A tyrosine on a strand of the target lies at the heart of this site, pairing its backbone with the binder's framework. The target is a PPC domain-containing DNA-binding protein from Chryseobacterium, and the binder is a 121-residue nanobody.

Target sequence: MNSQIVTGNLWTAHKIEDCYIVKLQDKANITEALNDFIAYEKIKSGNISGVGIVKEMTLRFLDPTVKQYLYTHLNNPIDVQDISGCISESEGKPVLFLNATMEWKNETTLSGQLMDAKVYGCTEFLFYSINNTEMFTEKCLNLGKTSSWSFN

Starting nanobody: QVQLVESGGRLVQTGGSLRLSCAASGDGLSDYDFGWFRQAPGKEREFVAAIRSDGDTTYYADSVAGRFTISRDNAKNTVALQMNSLKPEDTAIYYCAAARGNVDLGDWDYWGQGTQVTVSS

Numbering runs sequentially along each chain and follows no antibody scheme. That tyrosine is target Y71, in a strand flanked by loops carrying T65 and V66 at one end and N75 and N76 at the other. All structures and outcomes here are computed, not measured in a laboratory. Each mutant is made from the running best and compared with it.

Does D56N improve predicted binding to the target? No, it is roughly neutral, and the starting design remains the running best. In CDR2, binder D56 hydrogen-bonds to the backbone of target N75 and N76. The similarly shaped but uncharged asparagine also bonds to both, in a different arrangement, and binder T57 gains contact with target L74.

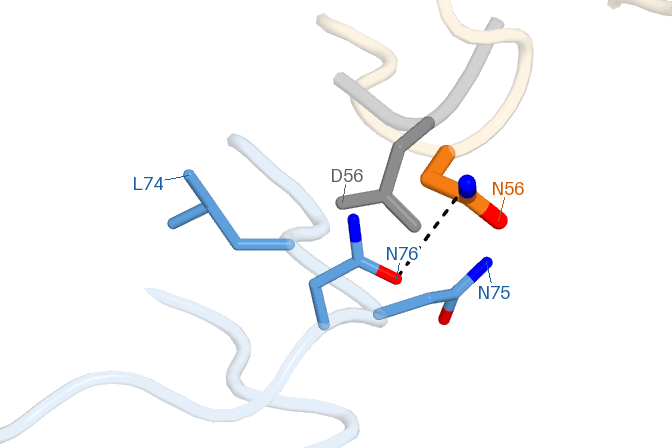
D56N beside target L74, N75 and N76, with the old side chain gray, the new one orange and target residues blue. Dashes in these pictures mark polar contacts in a single prediction; a bond that most other predictions lack is treated as absent in the text.

In the model, does V103K tighten or loosen the complex? It tightens it, and this mutant becomes the running best. Neither valine nor lysine at this CDR3 position touches the target steadily. Binder T57 gains contact with target W104, but the contacts offer no direct explanation.

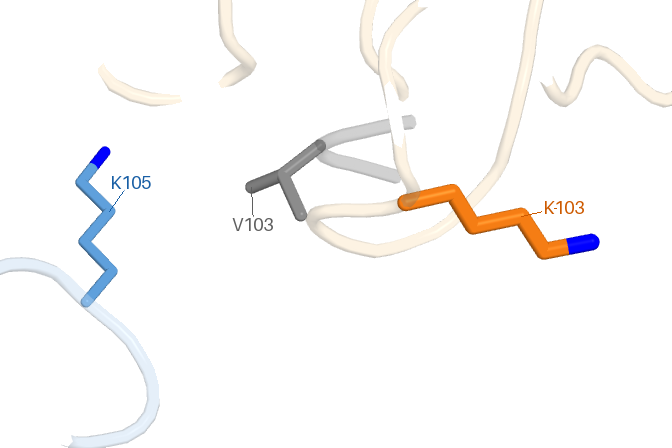
V103K shown with target K105.

After G106K, is the nanobody expected to bind more or less avidly? Far less avidly, so the swap is dropped. In CDR3, binder G106 uses its backbone to hydrogen-bond to target T65. With lysine there, the model cannot place the binder reliably. The loop may need glycine's small size or backbone freedom.

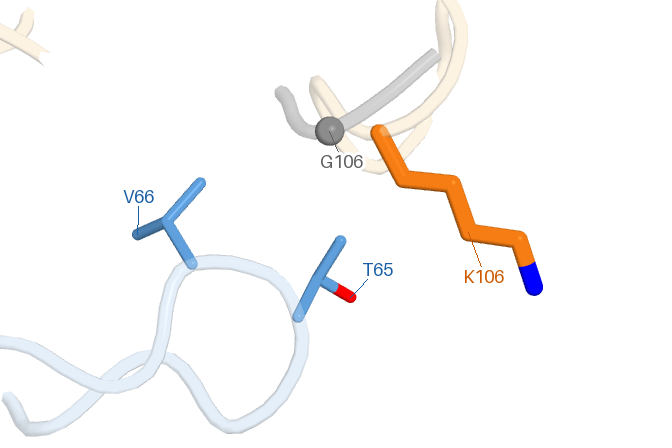
G106K shown with target T65 and V66.

Does T57E + Y59N improve predicted binding? Yes, and both CDR2 swaps enter the running best. Binder T57 lies against target L74 and W104, whereas E57 meets T72 and L74. Binder Y59 rests on target F61 and T72, whereas the smaller N59 hydrogen-bonds to T72.

Nearby, binder D56 gains contact with target L74 and a hydrogen bond to N76. Binder D54 loses a salt bridge to target K105, and binder T58 a backbone bond to target T72. This mutant alone cannot show which swap helps.

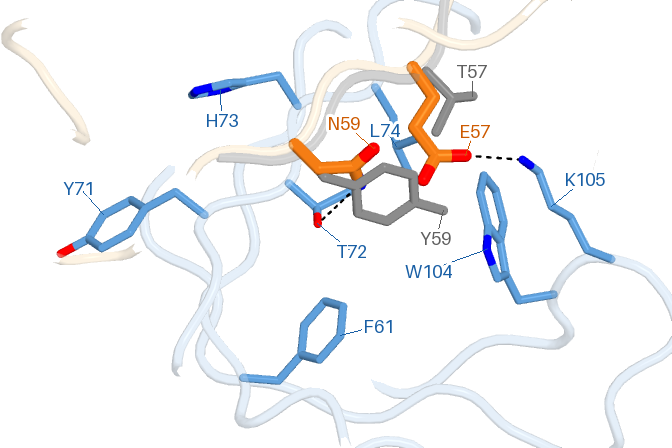
T57E + Y59N among target F61, Y71, T72, H73, L74, W104 and K105.

Does N59H + L105Q tighten or loosen the modelled complex? It loosens it greatly, and neither swap is kept. Binder H59 retains the bond to target T72 and reaches W149 and F151. In CDR3, L105 only grazes target D63, T65, V66 and L70, while Q105 lies against W149.

The binder shifts: its D54 regains the salt bridge to target K105, but its D56 leaves target L74, and its framework F47 loses both contact with target V66 and a backbone bond to Q68. Either swap could be responsible.

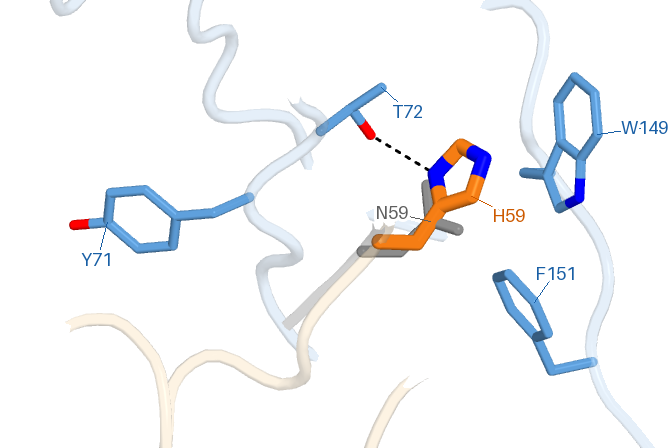
N59H with target Y71, T72, W149 and F151.

After N59Y, does the modelled nanobody bind more or less avidly? Less avidly, it seems, so N59 stays. Restoring tyrosine trades this position's hydrogen bond to target T72 for packing against F61 and T72. Binder T58 and D62 gain hydrogen bonds, but binder D56 loses its hold on target L74 and the backbone of N75 and N76. With E57 present, a compact amide appears to seat CDR2 better than a ring.

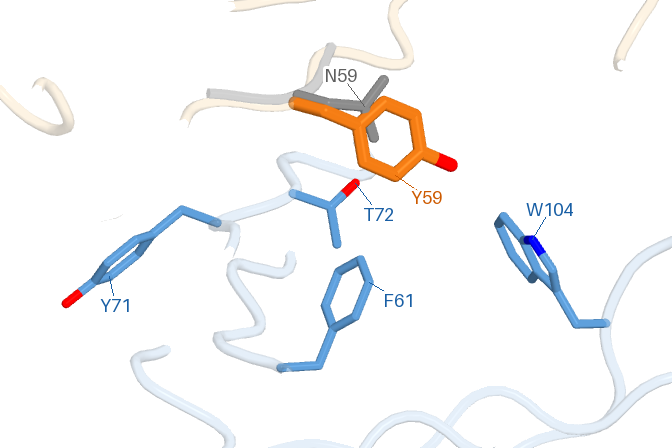
N59Y with target F61, Y71, T72 and W104.

Is G106Y predicted to improve binding? No, it makes it worse, and glycine stays. Tyrosine leans on target T65 and V66 but gives up the backbone bond to T65. Binder F47 loses target V66 and Q68, and binder D104 loses target T65. As with lysine, added bulk probably disturbs the loop's fit.

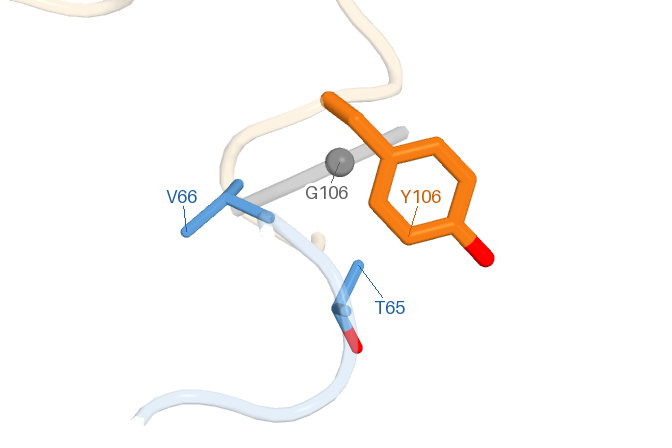
G106Y beside target T65 and V66.

Does D54Y + T58V tighten or loosen the computed complex? Neither; it is about the same, and the running best stands. Binder position 54 has no lasting target contact before or after. Position 58, also in CDR2, pairs backbone to backbone with target H73, which valine can do just as threonine does. Binder D56 loses target L74 and its bonds to the N75 and N76 backbone, at no evident net cost.

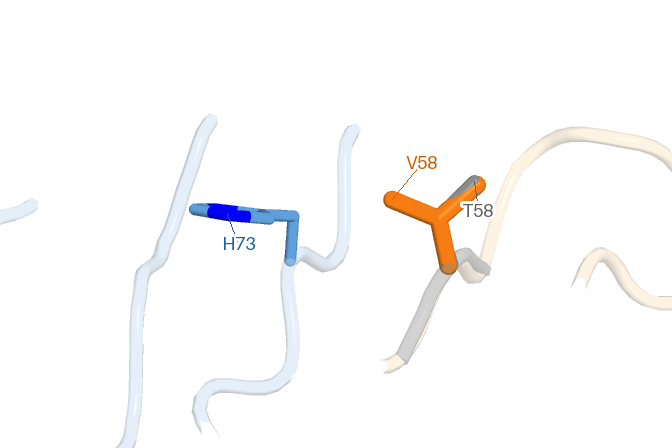
T58V beside target H73.

After D56K + L105W, is predicted binding more or less avid? Much less avid, so both swaps are dropped. Binder K56 makes a backbone bond with target N75 and touches N76, but lacks aspartate's L74 contact and bonds to N76. Binder W105 skims target D63, T65 and V66, no longer reaching L70. The charge reversal, the bulky ring or both may be at fault.

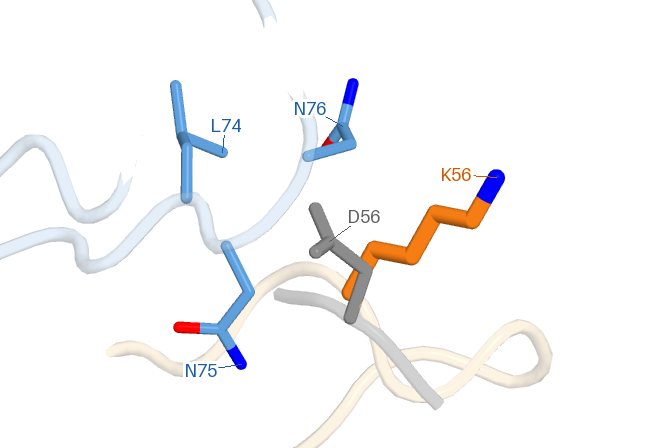
D56K beside target L74, N75 and N76.

Does D104H improve binding in the model? No, it is roughly neutral, and D104 stays. Either residue at this CDR3 position rests against target T65, suggesting that the contact needs no negative charge. The salt bridge from binder D54 to target K105 returns without clear benefit.

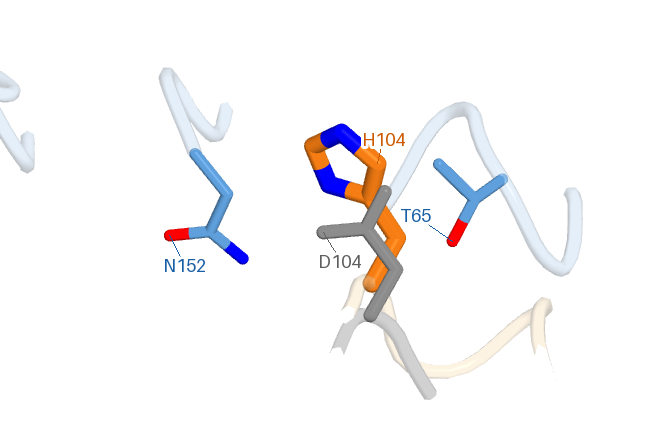
D104H with target T65 and N152.

In the model, does L105F tighten or loosen the complex? It loosens it, so leucine stays. Phenylalanine presses against target D63 and L70, which leucine only brushes, but binder F47 loses its backbone bond to target Q68. The rigid ring may make its closer contact at the framework's expense.

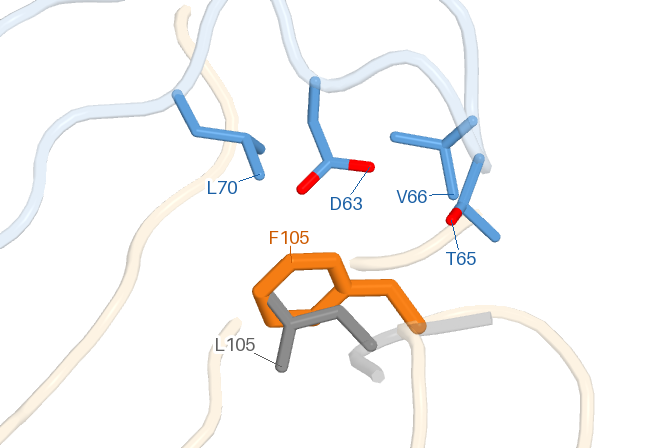
L105F with target D63, T65, V66 and L70.

After D56N on the present running best, is the nanobody expected to bind more or less avidly? More avidly, and the swap is carried forward. Binder N56 makes a backbone bond with target N75 and touches N76, giving up aspartate's L74 contact and bonds to N76, so the contacts do not explain the gain. The same swap is neutral in the starting design; perhaps shedding a negative charge helps only once binder E57 places another next door.

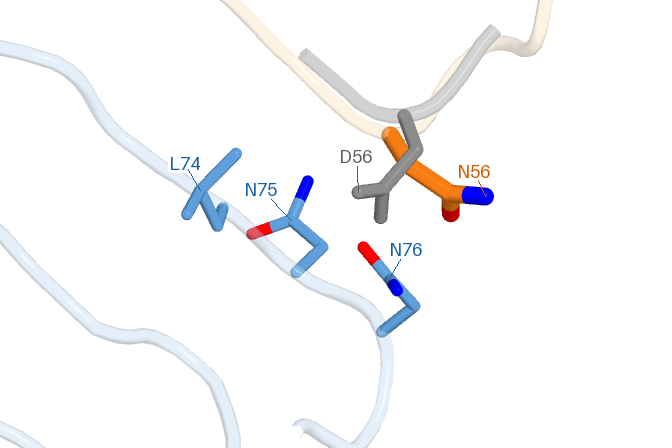
D56N with target L74, N75 and N76.

Does T58R improve predicted binding? No, it makes little difference, and T58 stays. Arginine keeps the backbone pairing with target H73, as valine does, so the main chain seems to do the work here.

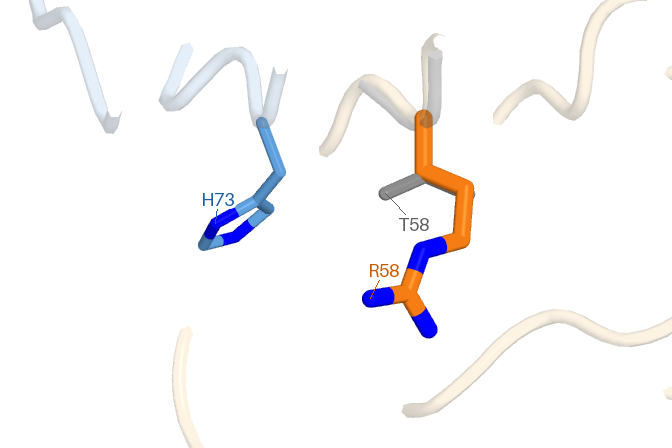
T58R beside target H73.

Does L105E tighten or loosen the modelled complex? It loosens it sharply and is not kept. Leucine's light contacts vanish, binder F47 loses target V66 and Q68, and binder D104 loses target T65. A carboxylate is plausibly unwelcome near the target's acidic D63 and nonpolar V66 and L70.

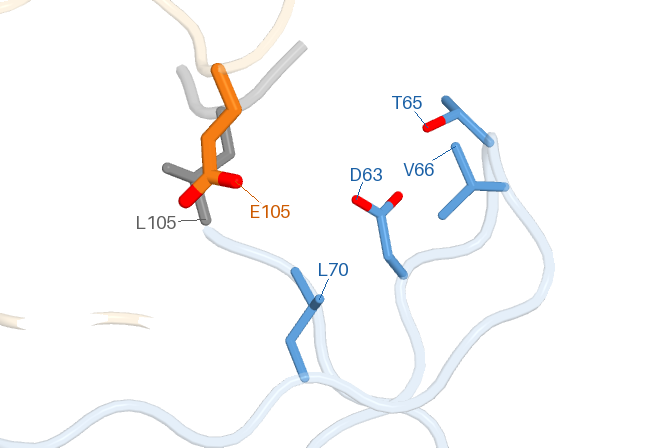
L105E with target D63, T65, V66 and L70.

After E57I, does the modelled nanobody bind more or less avidly? Less avidly, it seems, so glutamate stays. Binder E57 lies along target T72 and L74 and, in this running best, forms a salt bridge with K105. Isoleucine touches only target W104. Glutamate's reach and charge probably both matter.

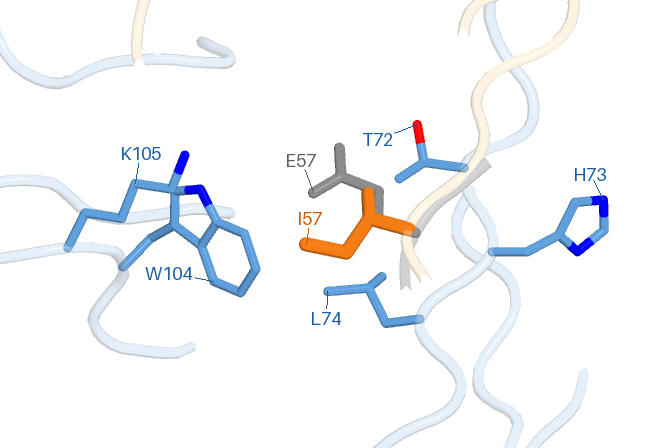
E57I among target T72, H73, L74, W104 and K105.

The best design overall carries D56N + T57E + Y59N + V103K and is predicted to bind far better than the start, with a confidently modelled interface.

Final nanobody: QVQLVESGGRLVQTGGSLRLSCAASGDGLSDYDFGWFRQAPGKEREFVAAIRSDGNETNYADSVAGRFTISRDNAKNTVALQMNSLKPEDTAIYYCAAARGNKDLGDWDYWGQGTQVTVSS

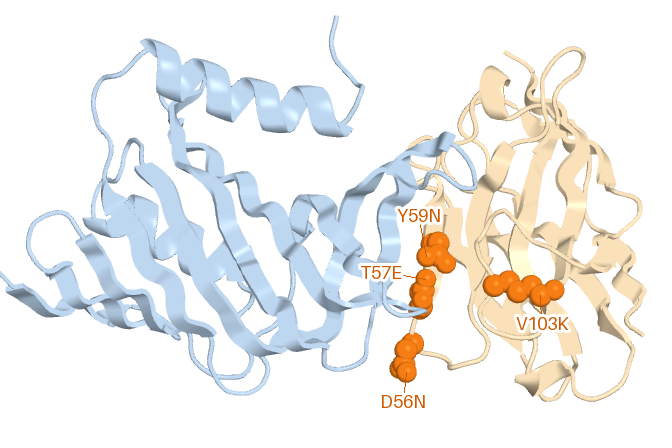
The whole final complex, with the target pale blue, the binder pale orange and side chains that differ from the start as orange spheres.

The predictions favor a binder that follows the target's backbone, with binder N56, T58, Y60 and D62 pairing with target N75, H73, Y71 and Y69, respectively. The framework, never varied here, supplies much of the interface: its D62 also forms a salt bridge with target R60, its A65 meets target Y71, and its F47 covers target V66 and L70 while bonding to Q68.

In CDR2, they favor a long acidic side chain at 57, facing target K105, with a neutral amide beside it at 56 and another at 59 for target T72. Binder positions 54, 58 and 104 tolerate the swaps tried. In CDR3, they favor lysine at 103, for unclear reasons, leucine at 105 and glycine at 106. The things to avoid are bulk at 106 and an acid or aromatic ring at 105, especially where the change costs binder F47 its predicted hold on the target.